# Side-chain replacements in a minibinder for a CinA family protein

A leucine near the end of a target helix stands out at this site, where the starting binder both packs against it and hydrogen-bonds to its backbone. The target is a CinA family protein from Corynebacterium variabile, and the design is a 72-residue minibinder. All structures and binding effects described here are computed estimates that only experiments could confirm.

Target sequence: MARRNGAYVAVAESATGGRISSRLAAVPESSDWFLGAVVSYRTSVKQDLLGVAPGPVISREAVTAMVEGVCRLTGAESAVAVSGSAGPHEQEGQPAGTVWIAVSVDHRVRSEKKHCDGEPEEVLVATEKRALEFLVEEMEREARQ

Starting binder sequence: MKFKKEKFDPSNPIHQEVWKKFESLPGYKLIKNAMKLNGNPEALHLVLPLKGKVYRVYYDKDDDTFYIEVEV

Here is the predicted structure of the unmutated complex.
């Protein structure tokens, strides 16, 4: 569990619109370990608040900046960030359903690109599931060290 | 998921607790200023848990006020 590792958790979301954070916030006693989430669809907010560099927001670099930024803004030791396009249209030359996910645990960041098939709602559900799985995997990996 | 929209009321004990959690964040001033600059929840909102409920905090430029929404 996050508290057992001394980890408090934060989330940065874009296309998922608060779905990840709402799912976490609804867990009983979540206020003991979930610090909160920053949710933004606006590129300038990602740049100015989360530290995303000028350029594509559907990228490893952007989602890495987002996860590092939310840790800085919240004081969290662990975080997950998502950036991508649920569709139905491509965005930034990336096919619909292209999502980047980054996880930070104790300042170590890992990221992955995921392609989710289906309608926008299916993409959002798959993204939220994978983001939470990835976060847990990385927290558990760090706990064993 | 549906939220009940309430203007931030400093005399409301629940709103006080939500705002206190927001104020405790290292980035409080930066987030608050970004909210005021952008003026709507789609541009920027904060999600905070409190006592098993989900709250959203944002600023609305048209009303010139902060809102706290609770999941219903």
């Amino acid at each position: 569990m996050a508290r057992r590792n001394g980890a408090y958790v934060a989330v940065a979301e874009s296309a998922t619109g608060g779905r990840i954070s709402s799912r976490l916030a609804a867990v009983p006693e979540s206020s003991d370990w979930f610090l909160g989430a920053v949710v933004s669809y606006r590129t300038s907010v990602k740049q100015d608040l989360l530290g995303v560099a000028p350029g594509p927001v559907i990228s490893r670099e952007a989602v890495t900046a987002m996860v590092e930024g939310v840790c800085r803004l919240t004081g969290a030791e662990s975080a997950v960030a998502v950036s991508g396009s649920a569709g139905p249209h491509e965005q930034e030359g990336q096919p619909a359903g292209t999502v980047w996910i980054a996880v930070s645990v104790d300042h170590r960041v890992r990221s992955e690109k995921k392609h989710c098939d289906g309608e926008p709602e299916e993409v959002l559900v798959a993204t939220e599931k994978r983001a939470l799985e990835f976060l847990v995997e990385e927290m558990e990996r760090e706990a064993r060290q | 998921m549906k939220f009940k929209k309430e203007k931030f009321d400093p005399s409301n004990p629940i709103h006080q607790e939500v705002w206190k959690k927001f104020e405790s964040l290292p980035g409080y001033k930066l987030i608050k200023n970004a909210m005021k600059l952008n003026g709507n929840p789609e541009a920027l909102h904060l999600v905070l848990p409190l006592k098993g409920k989900v709250y959203r905090v944002y600023y609305d430029k048209d009303d010139d006020t902060f809102y706290i929404e609770v999941e219903v």

That leucine is Leu73, which forms a largely nonpolar patch with target Val45, Leu49 and Thr74. Nearby, the binder's first strand pairs with the target strand running from Ala37 to Ser40. Each mutant is made from the running best and compared with it, beginning with the starting design.

## p.Leu44Ile

What happens when loop residue Leu44 of the binder becomes its isomer, isoleucine? Predicted binding is essentially unchanged, and leucine stays. Leucine rests against target Val45 and Leu49, whereas isoleucine reaches only Val45. Neighboring contacts shift too: the backbone hydrogen bond with target Tyr41 passes from binder Glu42 to Ala43, which lets go of target Ser40.

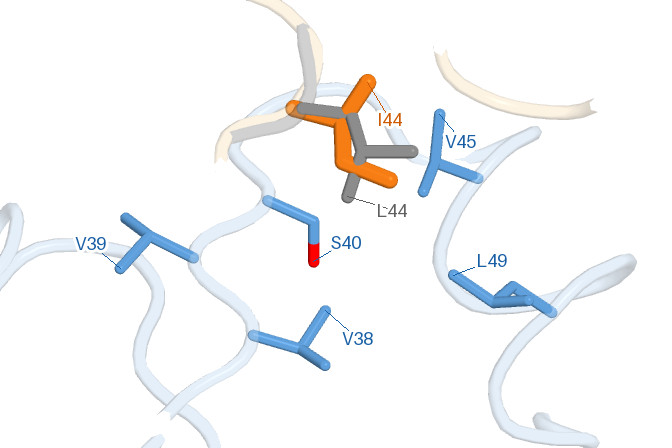
The p.Leu44Ile replacement, with the old side chain in gray, the new one in orange and target residues, including Val45 and Leu49, in blue. Here and below, any dashes link polar atoms that lie close in one sampled model; the text counts only contacts that most of the models share.

## p.Pro49Ala

How does alanine fare in place of Pro49 in the binder's first strand? The replacement is computed to be neutral and is not kept. Alanine still meets target Ala25 and Ser30 but gives up proline's contacts with Ser31 and Phe34. A new hydrogen bond from binder Lys21 to the backbone of target Ser31 may compensate.

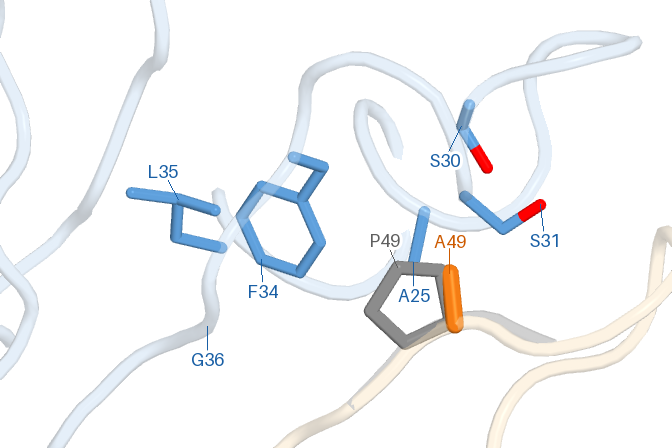
The p.Pro49Ala replacement beside target Ala25, Ser30, Ser31 and Phe34.

## p.Lys21Arg

What follows from exchanging Lys21, in the binder's first helix, for arginine? Predicted binding is stronger, and this mutant becomes the running best. Lysine only grazes target Ser31, while arginine lies against it and hydrogen-bonds to the backbones of target Ser31 and Phe34. The charge is the same, so the gain probably reflects arginine's longer reach and additional hydrogen-bond donors.

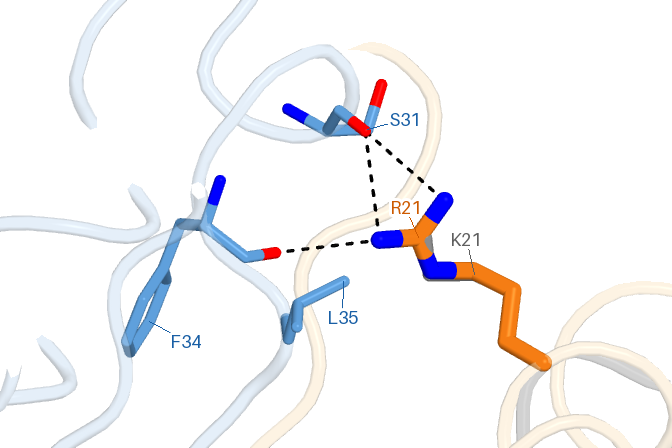
The p.Lys21Arg replacement with target Ser31, Phe34 and Leu35.

## p.Pro26Ala/p.Ala43Val

What is the effect of alanine at 26 together with valine at 43, both in binder loops? The pair is computed to be strongly unfavorable and is dropped. Position 26 trades packing against target Thr74 for a backbone hydrogen bond with Leu73. Position 43 stays against target Arg42, but its backbone bond moves from Ser40 to Tyr41. Binder Asn38 and Glu42 lose their hydrogen bonds to that target loop, and binder Ile31 leaves target Leu49. The bulkier valine may unsettle the loop contacts, though this mutant cannot separate the two replacements.

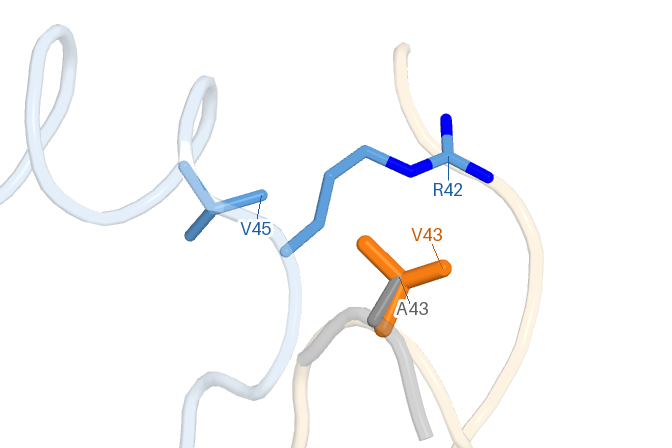
The p.Ala43Val replacement near target Arg42 and Val45.

## p.His45Asn

How does the binder respond when His45, in its first strand, becomes asparagine? Predicted binding is weaker, so histidine remains. Both residues pack against target Val39 and pair with its backbone, which leaves the loss unexplained by the contacts.

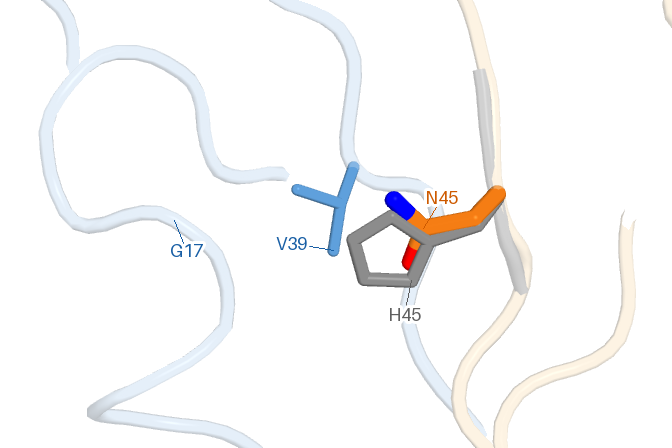
The p.His45Asn replacement with target Gly17 and Val39.

## p.Leu30Glu

What does glutamate do in place of Leu30 in the binder's second helix? It leaves predicted binding about level, and the running best stands. Glutamate preserves leucine's contact with target Leu73, adds one with Leu49 and forms a salt bridge with Arg72. The cost of drawing a carboxylate partly out of water may offset the attraction between the charges.

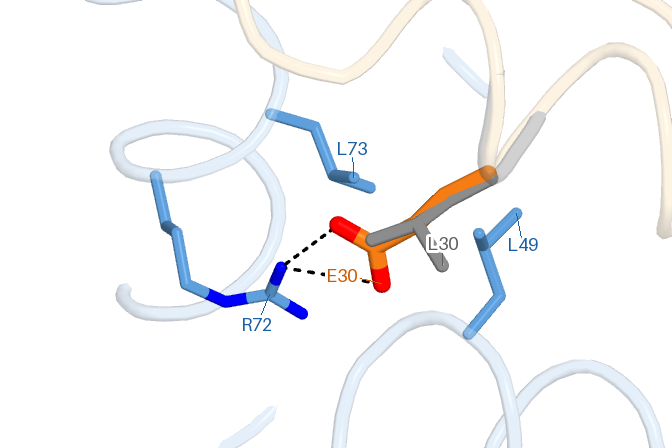
The p.Leu30Glu replacement among target Leu49, Arg72 and Leu73.

## p.Pro26His/p.Lys53Met

What if binder Pro26 becomes histidine while Lys53, in the second strand, becomes methionine? Predicted binding is far weaker, and neither replacement is kept. In the running best, proline sits against target Thr74 and lysine just brushes target Ala25. The mutant cannot be placed reliably on the target, so its contacts are unknown and neither replacement can be singled out.

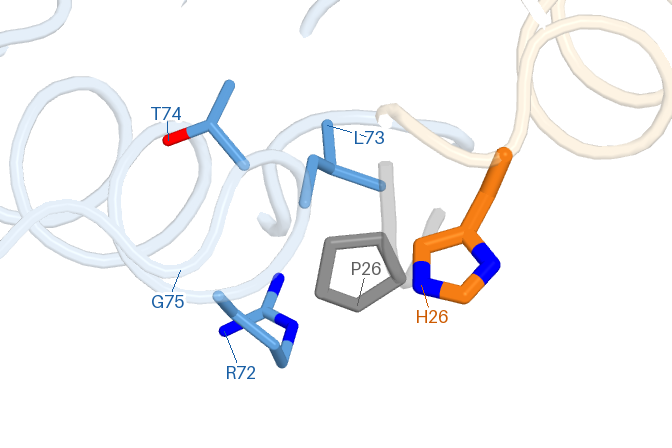
The p.Pro26His replacement, with the mutant laid onto the earlier design's pose, beside target Arg72, Leu73, Thr74 and Gly75.

## p.Pro49Leu

How does leucine compare with proline at binder position 49? It is computed to be unfavorable, and proline is retained. Leucine touches the same target residues, Ala25, Ser30, Ser31 and Phe34, and some packing is added elsewhere. However, binder Arg21 loses its packing and hydrogen bonds at target Ser31 and Phe34. Since the small alanine is tolerated here, a plausible reading is that leucine crowds out the arginine.

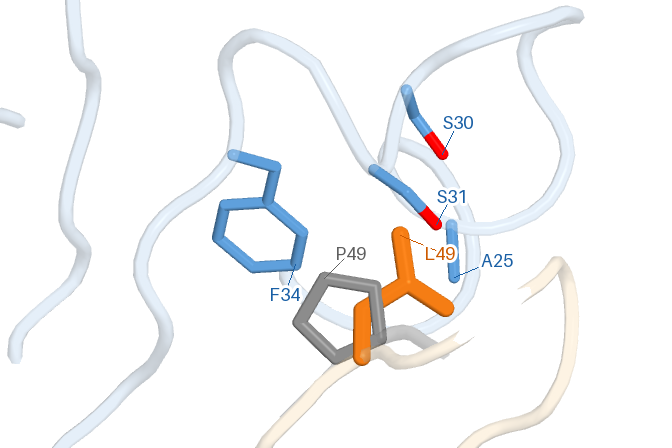
The p.Pro49Leu replacement with target Ala25, Ser30, Ser31 and Phe34.

## p.Leu46Phe

What comes of replacing Leu46, in the binder's first strand, with phenylalanine? The change is computed to be favorable and joins Arg21 in the running best. Leucine scarcely reaches target Ala37 and Val38, while the ring spreads over Gly36, Ala37, Val38 and Thr74. Glycine and alanine leave room above a strand, which a broad aromatic group probably fills better. Elsewhere, binder Glu71 gains a hydrogen bond to target Ser22, and Arg21 loses its bond to target Phe34.

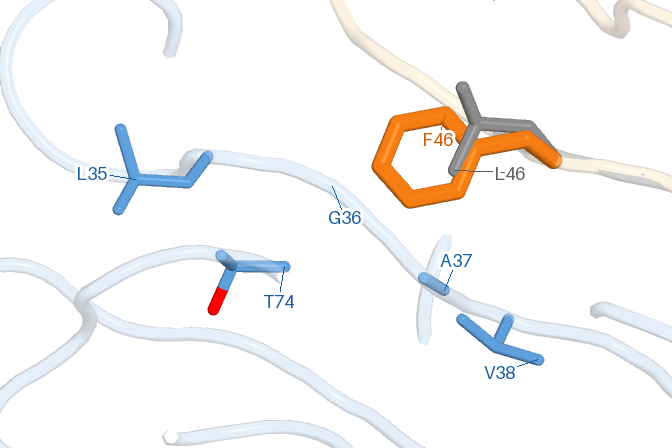
The p.Leu46Phe replacement beside target Gly36, Ala37, Val38 and Thr74.

## p.Ile31Ser/p.Leu48Tyr

What results from serine at 31 in the binder's second helix and tyrosine at 48 in its first strand? Much weaker binding is predicted, and the mutant is set aside. Isoleucine nestles against target Leu49 and Leu73, which serine hardly reaches. Tyrosine makes firmer contact with target Gly36 than leucine does, but binder Phe46 loses its own contact there, and binder Leu30 leaves target Leu73. Lost nonpolar packing, competition between the rings, or both could be responsible.

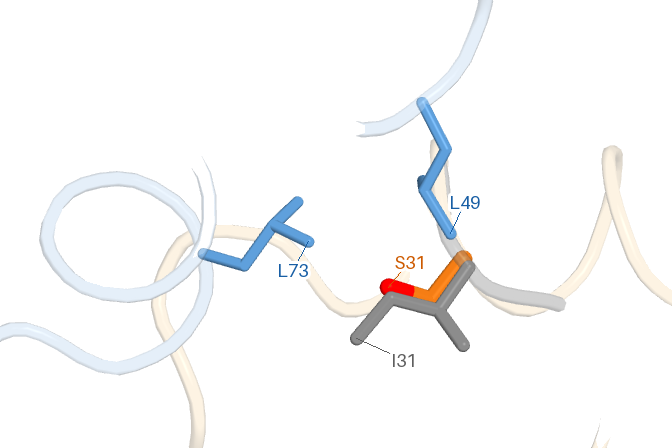
The p.Ile31Ser replacement facing target Leu49 and Leu73.

## p.Leu30Ile/p.Phe46Thr

How do two beta-branched residues, isoleucine at 30 and threonine at 46, affect the binder? Together they are computed to be unfavorable, so the running best is unchanged. Isoleucine forfeits leucine's packing against target Leu73 and only skims Leu49. Threonine reduces the ring's broad footprint to a faint touch on target Ala37. That fits the earlier gain from phenylalanine, although either replacement may contribute to the loss.

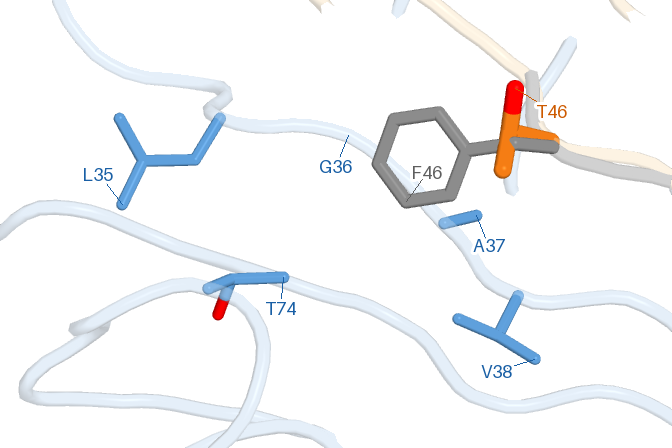
The p.Phe46Thr replacement with target Gly36, Ala37, Val38 and Thr74.

## p.Leu30Glu/p.Val72Gln

What happens when glutamate at 30 is combined with glutamine in place of the binder's last residue, Val72? Stronger binding is predicted, and both replacements enter the running best. Glutamate keeps leucine's contact with target Leu73 and again forms a salt bridge with target Arg72. Neither valine nor glutamine at the binder's end has a lasting target contact. The salt bridge is a tempting explanation, but p.Leu30Glu alone is neutral in the earlier design lacking Phe46, so the credit belongs to the pair in this setting.

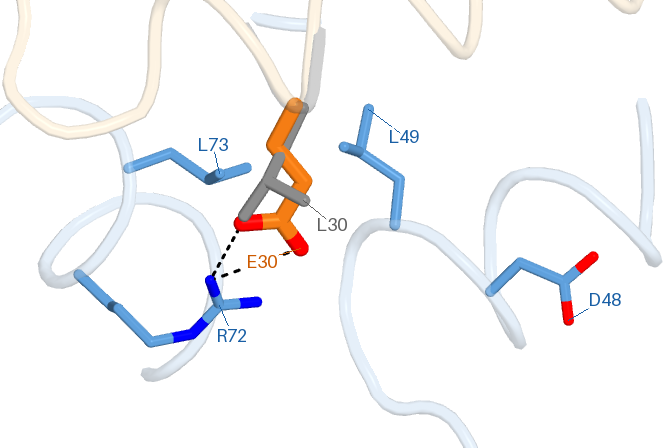
The p.Leu30Glu replacement near target Asp48, Leu49, Arg72 and Leu73.

## p.Pro26Ala

What does alanine at binder position 26 do on its own? Predicted binding hardly moves, and proline stays. Packing against target Thr74 gives way to glancing contacts from Arg72 to Gly75, while binder Phe46 picks up target Leu35. This tolerance suggests that valine, or the combination, causes the large loss in p.Pro26Ala/p.Ala43Val, though the two mutants have different backgrounds.

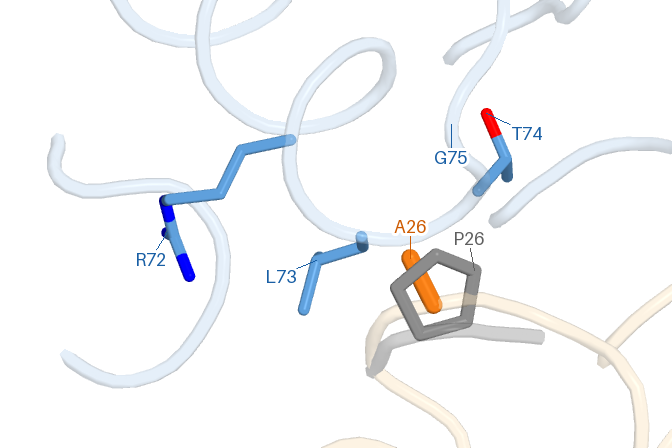
The p.Pro26Ala replacement alongside target Arg72, Leu73, Thr74 and Gly75.

## p.Leu25Ser

How does serine perform in place of the binder's loop residue Leu25? This replacement is computed to be unfavorable and is not carried forward. Leucine leans on target Thr74, whereas the short, polar serine makes only marginal contact with Leu73 and Thr74. Lost nonpolar packing is the likely cause, and the return of the hydrogen bond from binder Arg21 to target Phe34 does not make up for it.

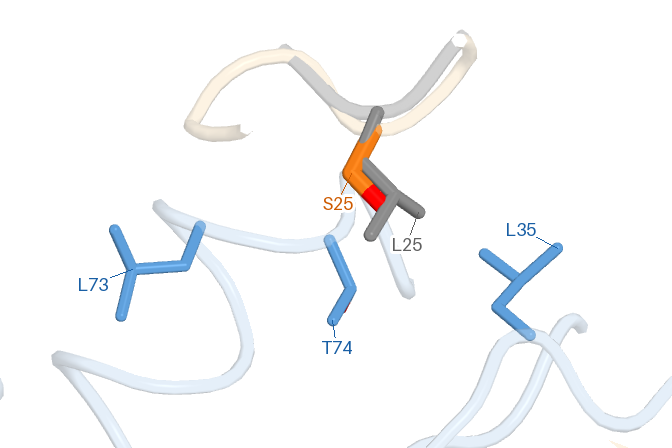
The p.Leu25Ser replacement with target Leu35, Leu73 and Thr74.

## p.Leu44Glu

What is the result of turning binder Leu44 into glutamate? Predicted binding becomes far weaker, so leucine is kept. Glutamate leaves target Leu49, lies against Ser40, Tyr41, Arg42 and Val45, and hydrogen-bonds to the backbones of Tyr41 and Arg42. Meanwhile, binder Asn38 and Glu42 lose their own hydrogen bonds to that loop. Given that isoleucine is tolerated, burying a charge and displacing existing bonds probably cost more than the new contacts return.

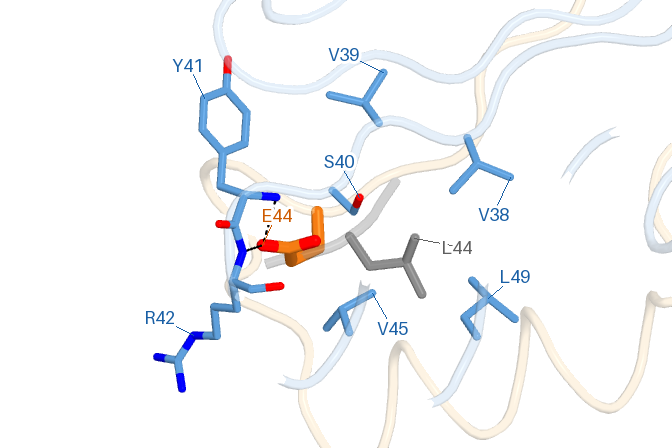
The p.Leu44Glu replacement among target Ser40, Tyr41, Arg42, Val45 and Leu49.

## p.Tyr67Phe

What follows when Tyr67, in the binder's third strand, becomes phenylalanine? The computed effect is negligible, and tyrosine remains. Neither ring is in sustained contact with the target, which is consistent with the hydroxyl mattering little to the interface.

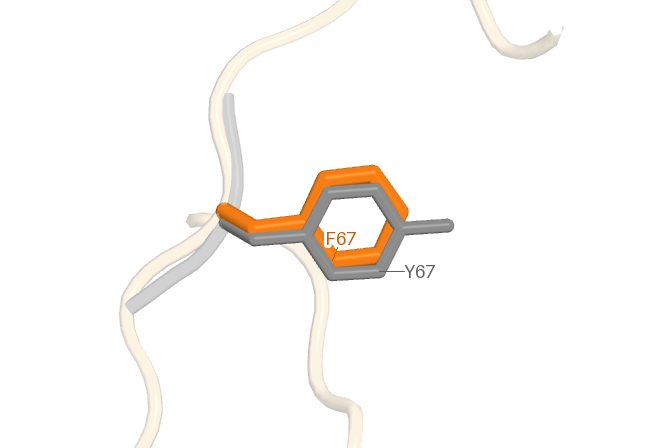
The p.Tyr67Phe replacement, with no target residue close enough to be drawn.

## p.Ile31Val/p.Glu71Thr

How does the binder fare with valine at helix position 31 and threonine at loop position 71? Its predicted binding is weaker, and the pair is not adopted. Valine, like isoleucine, contacts target Leu49 and Leu73. Threonine loses glutamate's light touch on target Ser22, and binder Met1 slips off target Gly18. The smaller valine may fill its space less well, but these modest changes do not establish a cause.

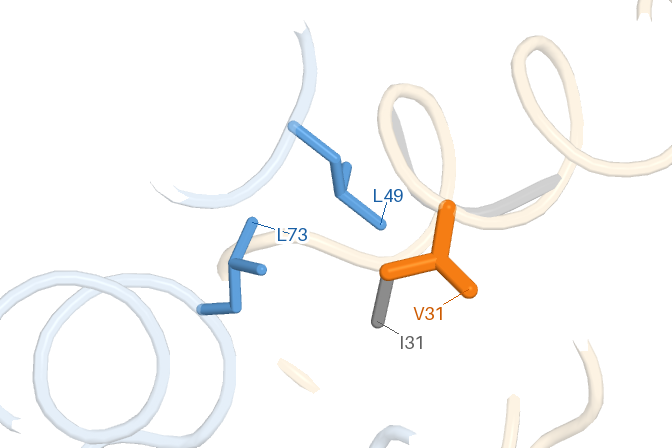
The p.Ile31Val replacement beside target Leu49 and Leu73.

## The final design and what this target wants

The best design overall is p.Lys21Arg/p.Leu30Glu/p.Leu46Phe/p.Val72Gln. Its predicted binding is far stronger than that of the starting design, and its interface is modelled with confidence.

Final binder sequence: MKFKKEKFDPSNPIHQEVWKRFESLPGYKEIKNAMKLNGNPEALHFVLPLKGKVYRVYYDKDDDTFYIEVEQ

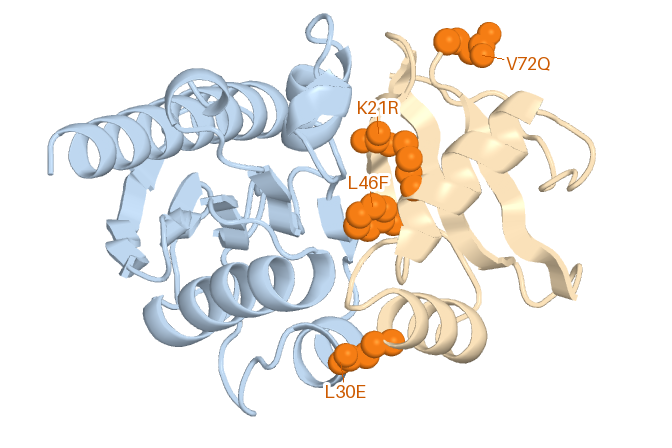
The whole final complex, with the target in pale blue, the binder in pale orange and the side chains that differ from the start as orange spheres.

The predictions favor a binder that pairs with the target's strand and covers the neighboring nonpolar patch. Binder His45 and Val47 supply backbone bonds to target Val39 and Ala37, flanked by bonds from Gly27 to target Leu73 and from Asn38, Glu42 and Ala43 to the target's Ser40 to Arg42 segment.

Among side chains, the clearest computed preferences are an aromatic ring at binder position 46, lying over target Gly36 to Val38, and arginine at 21, reaching the backbone of target Ser31. Leucine is preferred to serine at binder position 25, and histidine to asparagine at 45. Position 44 accepts leucine or isoleucine, while 26 and 49 accept proline or alanine. Isoleucine at 31 and alanine at 43 appear worth keeping, though that evidence comes only from double mutants. Glutamate at 30, opposite target Arg72, is tolerated alone and favored together with binder Gln72 in the Phe46 design.

The predictions argue against a negative charge at binder position 44, a larger residue such as leucine at 49 and, less certainly, small polar residues at 31 or 46. Added contacts are not enough in themselves: the mutants with leucine at 49 or glutamate at 44 both gain some, yet they displace their neighbors' hydrogen bonds and are predicted to bind more weakly.